# Shaping a nanobody against a putative quinol monooxygenase

The surface this nanobody covers is a largely hydrophobic patch with polar edges, formed by helices, their adjoining loops and a little of a strand. It belongs to a putative quinol monooxygenase from Synechococcaceae. Binding has not been measured; all structures and outcomes here are computed predictions.

Target sequence: MKRLDSCISVYPAFQIKPGREQDIRALLRVIIERAENEPGTEIFSMAYLEDKLFLRESYTDIEGFKAHLQSVGDIIGDFFSMLVLEDLYVIAPASAIDEMNALMKSMNMQAGLYALEGGFAR

Starting nanobody: QVKLEESGGGLVQAGGSLRLSCAASGRTFGILVMGWFRQTPGKERELVAAIDFFIDKTHYADSVKGRFTISRDNAKSTVYLQMNSLKPEDTAVYYCAAGHSVDDPLYWGPGTQVTVSS

In silico complex, binder last:
Amino acid sequence: MKRLDSCISVYPAFQIKPGREQDIRALLRVIIERAENEPGTEIFSMAYLEDKLFLRESYTDIEGFKAHLQSVGDIIGDFFSMLVLEDLYVIAPASAIDEMNALMKSMNMQAGLYALEGGFAR
Amino acid sequence: QVKLEESGGGLVQAGGSLRLSCAASGRTFGILVMGWFRQTPGKERELVAAIDFFIDKTHYADSVKGRFTISRDNAKSTVYLQMNSLKPEDTAVYYCAAGHSVDDPLYWGPGTQVTVSS
């Protein structure tokens, strides 16, 4: 049985600062453990290419995304201090694009926002 | 780089009010906290107030709670410090600061003088 995709999805791409690779991996273990316990977090994956980090994040709705931000707020400063953001993409339902755009701007995060046109999840 | 520009300082009588503004421009990614520190001659800078954009939380020094209010304009990367019921001991140079966390300012403004007379 297929479900229509309606998730808020966030895709940051980072360069890891020299010498911080193991520190990043340690913080990501904490982040993913917290994310796994968040009811509104559907996917949280990390992928590496040499000293680059790519995250794939999906949330049931914008409230799920906001809850994730609160969940990691105490450690996110340390996390960002070890990274340089190269690109940030967001996929959201058309009805959520304006609110997501305002939220990303409020956090000083310039994102490419794409309105979800279709898709499914199992 | 990020540039911070403060405005709104000046001379005011005790009991009066001032509003400071700080605008951030440039590459602002990773700026999760903005706020104000102050410094009197011969002393270290001390935190006055800060706002965390990531979790939408404010912080205040005990000495200013109930008198000062930090706020922001999300659309312009600008923070404001409303300073009410000013006292002579609030006299200082006020610096806008920005960074990843409250405890780790990365960028500083040039500072604006606030003088509170008796």
């Amino acid at each position: 049985m297929k479900r229509l995709d309606s998730c808020i999805s966030v895709y940051p791409a980072f360069q890891i600062k020299p010498g911080r690779e193991q520190d990043i991996r340690a913080l990501l273990r904490v982040i993913i453990e917290r994310a796994e316990n968040e009811p509104g977090t559907e996917i949280f994956s990390m992928a590496y290419l040499e000293d680059k980090l790519f995250l794939r994040e999906s949330y049931t709705d914008i409230e799920g995304f906001k809850a994730h931000l609160q969940s990691v707020g105490d450690i996110i400063g340390d996390f960002f201090s070890m990274l340089v953001l190269e690109d940030l993409y967001v996929i959201a339902p058309a009805s959520a694009i304006d609110e997501m755009n305002a939220l990303m701007k409020s956090m000083n995060m310039q994102a490419g926002l794409y309105a979800l046109e279709g898709g499914f999840a199992r | 780089q990020v540039k911070l520009e403060e405005s709104g300082g000046g001379l005011v009588q005790a009991g009066g009010s001032l509003r400071l503004s700080c605008a951030a421009s440039g590459r602002t990614f990773g700026i999760l906290v903005m706020g104000w520190f102050r410094q009197t001659p011969g002393k270290e800078r001390e935190l006055v107030a800060a706002i965390d954009f990531f979790i939408d939380k404010t912080h205040y020094a005990d000495s200013v709670k109930g008198r000062f209010t930090i706020s922001r304009d999300n659309a312009k990367s600008t923070v404001y410090l409303q300073m009410n019921s000013l006292k002579p001991e609030d006299t200082a140079v006020y610096y806008c600061a920005a960074g990843h966390s409250v405890d780790d300012p990365l960028y500083w403004g040039p500072g604006t003088q606030v003088t509170v007379s008796s």

Numbering runs sequentially along each chain, without an antibody scheme. At the start, the binder's CDR1 loop lies against target Phe80, Asn108 and their neighbours, CDR2 covers the region around target Leu69, Ile76 and Met107, and CDR3 meets target Gly77 and Ser81. Every swap is made in the binder, on the working design, meaning the best sequence so far.

## 1. p.Ile31Leu/p.Ile55Trp

Binder Ile31 makes a backbone hydrogen bond to target Asn108, while Ile55 makes one to target Gln70 and also rests against it. My read on the prediction for this pair: probably a loss in affinity.

The model cannot place the variant reliably. Tryptophan may be too bulky beside target Gln70, but either swap could be responsible, and both are dropped.

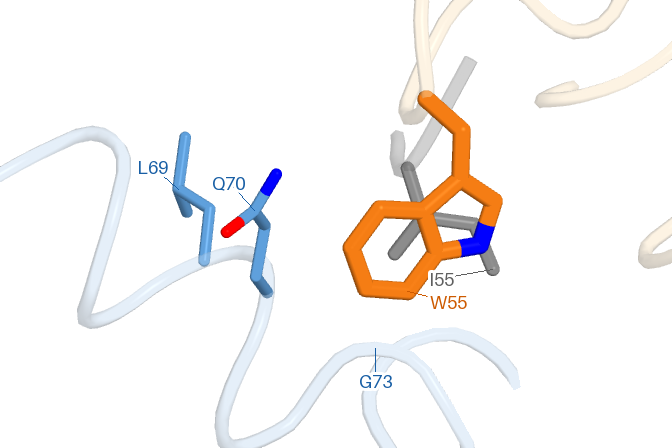
Close-up of p.Ile55Trp, with the old side chain gray, the new one orange, and target Leu69, Gln70 and Gly73 blue. Dashes in these pictures mark polar contacts in a single prediction; the text follows the consensus of the predictions, so the two can differ.

## 2. p.Thr28Val/p.Phe53Leu

Binder Thr28 and Phe53 both lean on target Asn108. Per the model, these swaps probably impair recognition of the target severely.

No dependable binding position emerges. Removing a hydroxyl and an aromatic ring together may spoil the fit around that asparagine. The starting design stays.

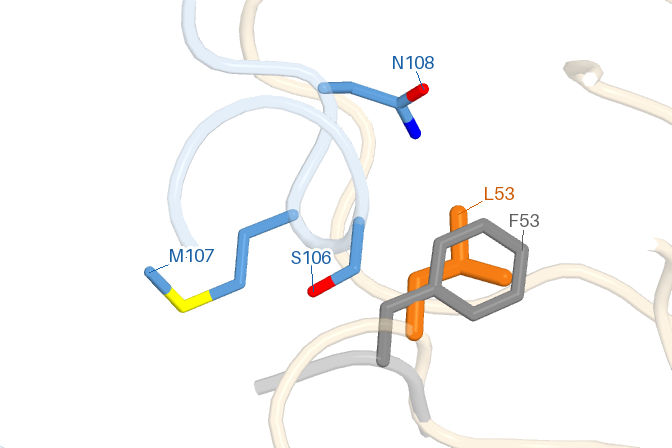
The p.Phe53Leu swap, overlaid on the earlier pose, with target Ser106, Met107 and Asn108.

## 3. p.Phe29Leu/p.Phe54Tyr

Binder Phe29 touches target Phe80, Leu85 and Met109. Binder Phe54 sits among target Leu69, Val72, Gly73, Ile76, Met107 and Met109. In terms of predicted binding, this pair presumably makes the binder far inferior to the working design.

Its placement is uncertain, and it is set aside. Burying a tyrosine hydroxyl among nonpolar groups could be costly, though the effect of binder Leu29 cannot be separated out.

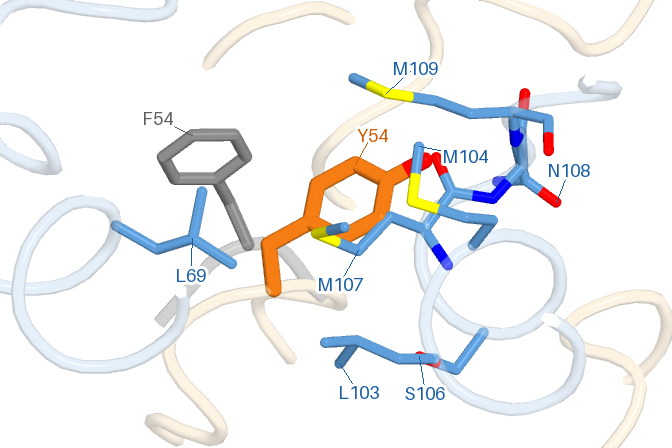
The p.Phe54Tyr swap, overlaid on the earlier pose, with target Leu69, Met104, Met107 and Met109.

## 4. p.Arg27Val/p.Ile55Asn

Binder Arg27 has no consistent partner, whereas Ile55 engages target Gln70. Applied to the working design, these swaps are predicted to disfavor binding.

The complex is too uncertain for contacts to explain why. One swap removes a positive charge and the other makes a hydrophobic position polar; neither is carried forward.

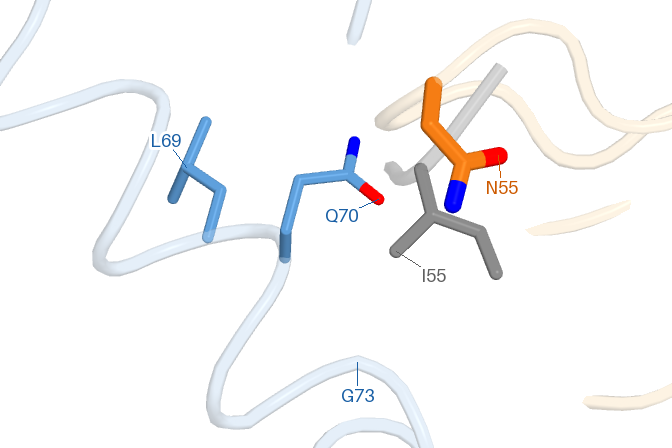
The p.Ile55Asn swap, overlaid on the earlier pose, with target Leu69, Gln70 and Gly73.

## 5. p.Phe29Glu

A carboxylate replaces the binder ring that lies against target Phe80, Leu85 and Met109. Against the target, this variant is predicted to perform better than the working design, and it takes over that role.

Binder Glu29 only grazes target Asn108 and Gln110, and binder Thr28 loses its packing against Asn108. These contacts do not explain the gain. Glutamate may simply be comfortable at this polar edge of the site.

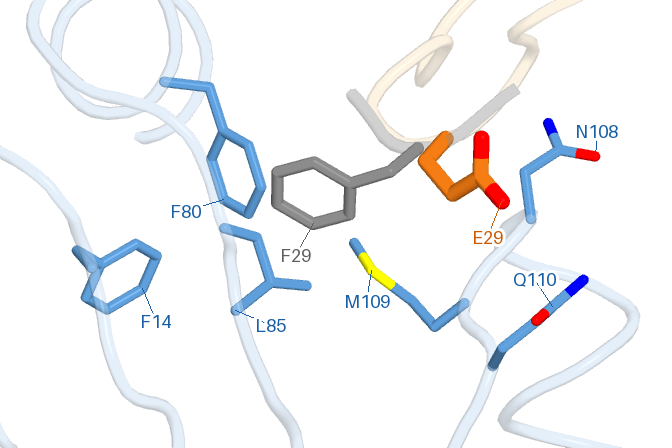
The p.Phe29Glu swap with target Phe80, Leu85, Asn108, Met109 and Gln110.

## 6. p.Thr28Gln/p.Gly30Leu

Binder Thr28 now just brushes target Asn108, and binder Gly30 lightly touches target Phe80 and Asn108. The pair is predicted to weaken binding greatly.

The model finds no convincing arrangement, and both swaps are discarded. Glycine permits tight approaches and unusual backbone angles, so replacing it might distort CDR1, although the longer glutamine could also interfere.

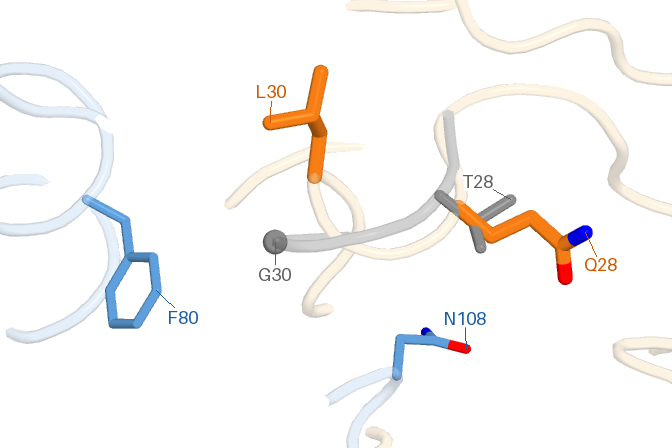
The p.Thr28Gln/p.Gly30Leu swaps, overlaid on the earlier pose, with target Phe80 and Asn108.

## 7. p.Phe54Tyr/p.His100Leu

Binder Phe54 occupies the patch formed by target Leu69, Val72, Gly73, Ile76 and Met107, while binder His100 meets target Gly77, Phe80 and Ser81. I read this prediction as a probable large loss in affinity.

With no trustworthy geometry, the cause stays open. Tyrosine at binder position 54 now features in another rejected pair, consistent with an unwelcome hydroxyl, but losing the histidine may matter too.

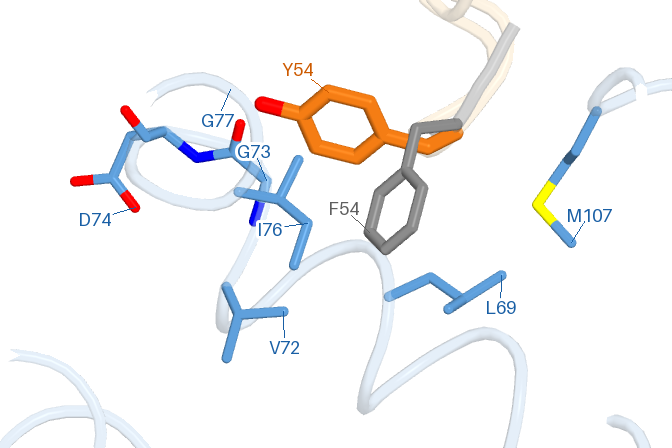
The p.Phe54Tyr swap, overlaid on the earlier pose, with target Leu69, Val72, Ile76 and Met107.

## 8. p.Gly30Asn/p.Ile55Phe

Binder Gly30 skims target Phe80 and Asn108; binder Ile55 has packing and a backbone hydrogen bond with target Gln70. According to the model, these swaps probably impair recognition badly.

The variant has no well-defined position and is dropped. Both residues grow, so crowding in either loop is plausible.

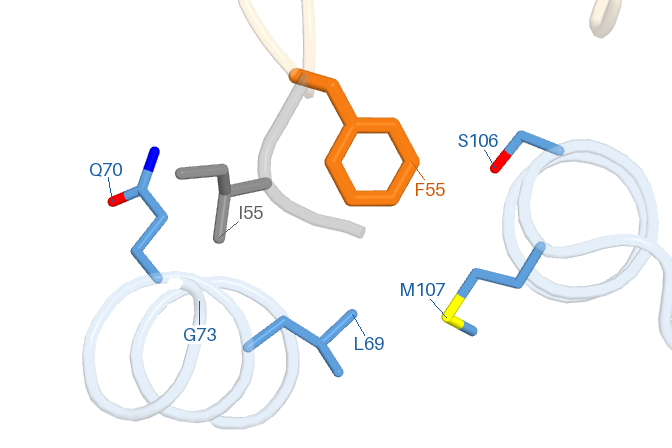
The p.Ile55Phe swap with target Leu69, Gln70, Gly73, Ser106 and Met107.

## 9. p.Phe54Leu

This swap replaces the binder ring beside target Leu69, Ile76 and Met107 with a branched aliphatic group. For binding the target, it is expected to leave the binder far inferior to the working design.

New contacts cannot be assigned with confidence, but the loss belongs to this swap alone. Leucine is also nonpolar, which suggests that shape matters here as well as hydrophobicity. Binder Phe54 stays.

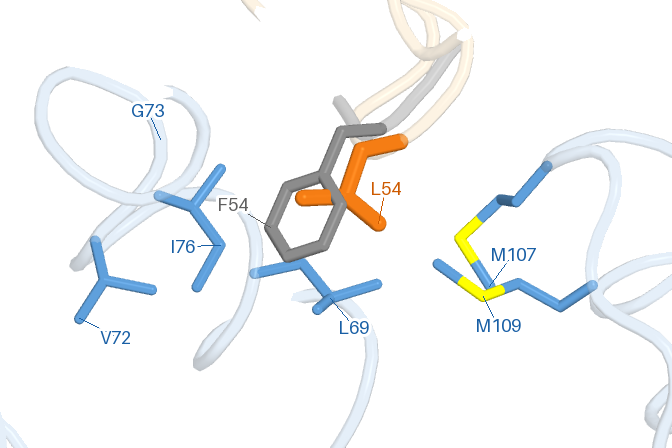
The p.Phe54Leu swap with target Leu69, Val72, Ile76, Met107 and Met109.

## 10. p.Gly30Trp/p.Phe54Leu

Binder Gly30 lies lightly against target Phe80 and Asn108, and binder Phe54 covers the patch around target Ile76. Introduced into the working design, the pair strongly disfavors modelled binding.

The model settles on no reliable complex. Leucine already does poorly alone, so this rejected variant says little about tryptophan except that it offers no rescue.

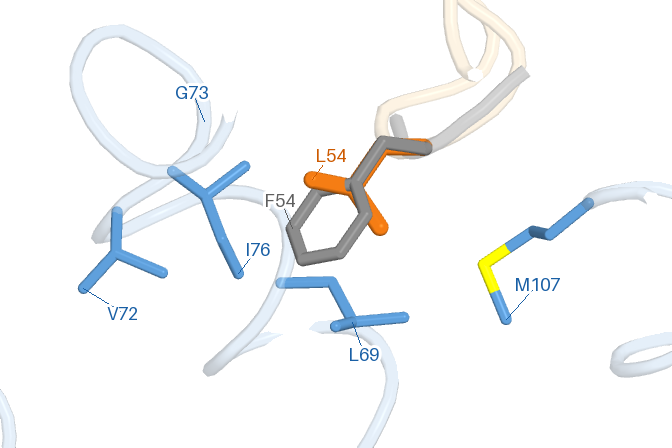
The p.Phe54Leu swap with target Leu69, Val72, Gly73, Ile76 and Met107.

## 11. p.Ile31Met/p.Phe54Asn

Binder Ile31 hydrogen-bonds through its backbone to target Asn108, while binder Phe54 contacts the nonpolar cluster around target Leu69. Against the target, this variant performs far worse in the prediction than the working design.

Its orientation is unresolved, and neither swap is kept. An amide is probably a poor match for that cluster, though methionine's share of the loss is unknown.

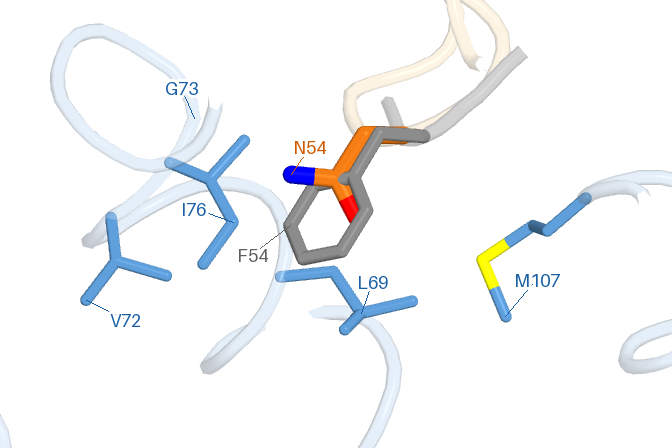
The p.Phe54Asn swap, overlaid on the earlier pose, with target Leu69, Val72, Ile76 and Met107.

## 12. p.Leu32Phe/p.Asp104Asn

Binder Leu32 rests on target Phe80, and binder Asp104 makes no lasting contact. Together, the swaps strengthen predicted binding, and both join Glu29 in the working design.

Binder Phe32 reaches target Ile76 and Met109 as well as Phe80, and binder Gly30 gains a backbone-to-backbone hydrogen bond with target Asn108. The larger ring plausibly fills this hydrophobic surface better. Binder Asn104 still has no steady partner, but removing a negative charge could contribute.

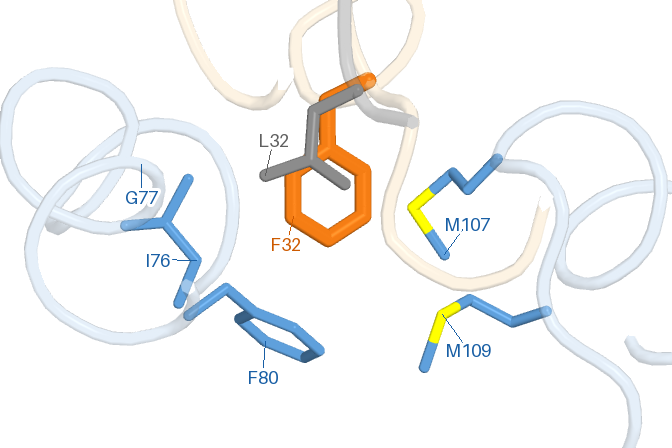
The p.Leu32Phe swap with target Ile76, Gly77, Phe80, Met107 and Met109.

## 13. p.Gly30Thr/p.Ile55Val

Binder Gly30 now bonds to the backbone of target Asn108, and binder Ile55 still holds target Gln70. My reading of the computed result is probably a steep drop in affinity.

No credible pose is available, and the pair is dropped. Threonine might disturb that backbone bond. Every replacement of binder Gly30 has fared poorly, though always alongside another swap.

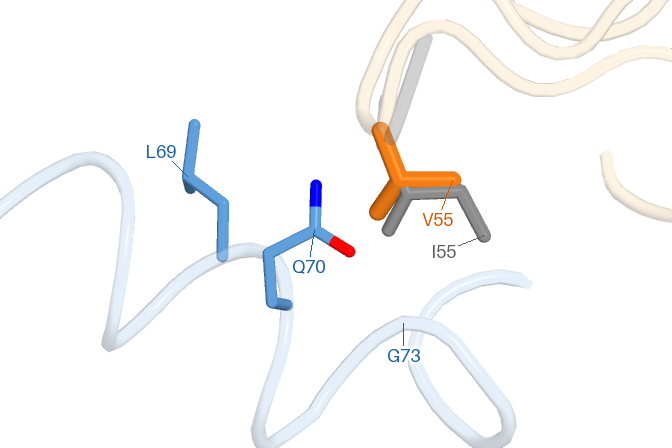
The p.Ile55Val swap, overlaid on the earlier pose, with target Leu69, Gln70 and Gly73.

## 14. p.Phe32Ile/p.Phe53Trp

Binder Phe32 lies against target Ile76, Phe80 and Met109, while binder Phe53 only skirts target Ser106, Met107 and Asn108. Per the model, recognition of the target probably suffers greatly.

The docking is uncertain. Isoleucine may give up the ring's packing, or tryptophan may crowd the target surface near Asn108. The working design keeps both phenylalanines.

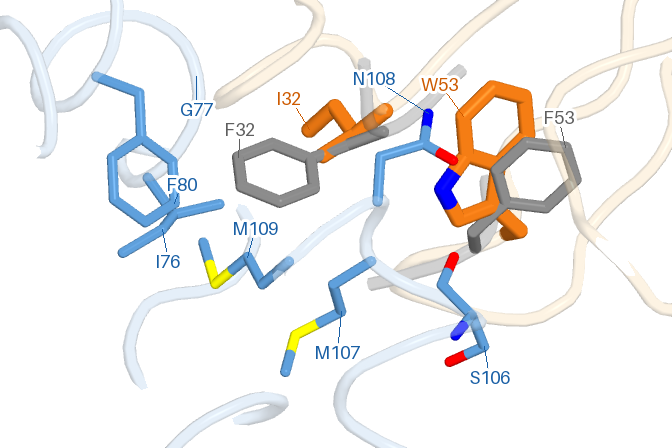
The p.Phe32Ile/p.Phe53Trp swaps with target Ile76, Phe80 and Ser106 through Met109.

## 15. p.Asp52Asn/p.Phe54Val

Binder Asp52 has no stable contact; binder Phe54 touches target Leu69, Val72, Gly73, Ile76 and Met107. In terms of predicted binding, the pair presumably makes the binder superior to the working design, and both swaps are kept.

Binder Asn52 hydrogen-bonds to the backbone of target Gly73, and binder Val54 retains the ring's partners except Val72. Elsewhere, binder Glu29 settles against target Met109, while binder Ile55 gains contact with target Gly73 but loses its hydrogen bond to Gln70.

Unlike aspartate, asparagine can donate a side-chain hydrogen bond to a backbone carbonyl, and compact valine may let it approach. Such cooperation could explain the contrast with leucine, but neither swap is tested alone.

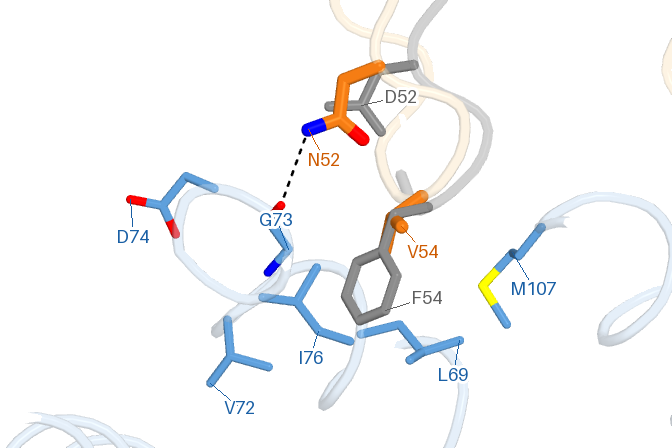
The p.Asp52Asn/p.Phe54Val swaps with target Leu69, Val72, Gly73, Ile76 and Met107.

## 16. p.Ile55Asn/p.Ser101Asn

Binder Ile55 now contacts target Gln70, Gly73 and Asp74, and binder Ser101 sits against target Gly77. Applied to the working design, these swaps are predicted to favor binding, and both are adopted.

Binder Asn55 restores the backbone hydrogen bond to target Gln70 and touches Gln70 and Gly73. Binder Asn101 stays against target Gly77 and adds a hydrogen bond to Asp78. Amides seem to suit this polar border. Recall that p.Ile55Asn is part of a predicted loss in variant 4: its companion swap or its changed surroundings may account for the difference.

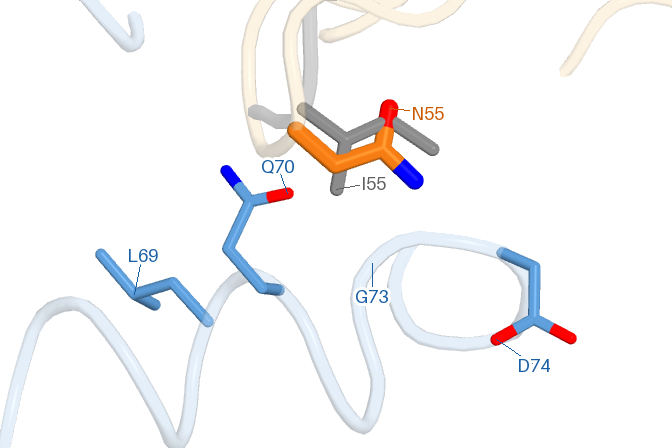
The p.Ile55Asn swap with target Leu69, Gln70, Gly73 and Asp74.

## The final design

Variant 16 is the best overall, carrying p.Phe29Glu/p.Leu32Phe/p.Asp52Asn/p.Phe54Val/p.Ile55Asn/p.Ser101Asn/p.Asp104Asn. It is predicted to bind far better than the start, with a confidently modelled interface.

Final sequence: QVKLEESGGGLVQAGGSLRLSCAASGRTEGIFVMGWFRQTPGKERELVAAINFVNDKTHYADSVKGRFTISRDNAKSTVYLQMNSLKPEDTAVYYCAAGHNVDNPLYWGPGTQVTVSS

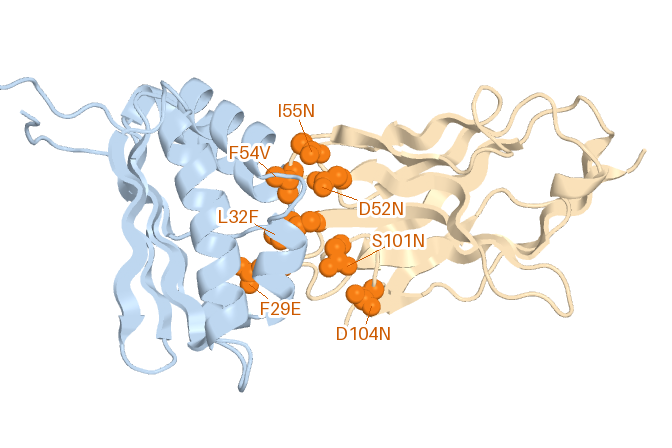
The whole final complex, with the target pale blue, the binder pale orange and side chains that differ from the start as orange spheres.

## What this target wants from a binder

The predictions favor a well-fitted hydrophobic centre. An aromatic ring at binder position 32 covers target Gly77, Phe80 and Met109, and a compact valine at 54, paired with Asn52, meets target Leu69, Gly73, Ile76 and Met107. Binder His100 adds packing around target Phe80 and Ser81.

Around that centre, they favor polar groups: glutamate over phenylalanine at binder position 29, and asparagines at 52, 55 and 101, facing target Gly73, Gln70 and Asp78 respectively. Target Asn108 is held by hydrogen bonds with the backbones of binder Gly30 and Ile31 and with framework Ser77, while framework Arg72 bonds to the backbone of target Ser106.

The clearest thing to avoid is swapping binder Phe54 for leucine on its own. More tentatively, because the evidence comes from paired swaps, the predictions favor keeping Gly30 and Phe53, and avoiding polar side chains at 54 and large aromatic rings at 55.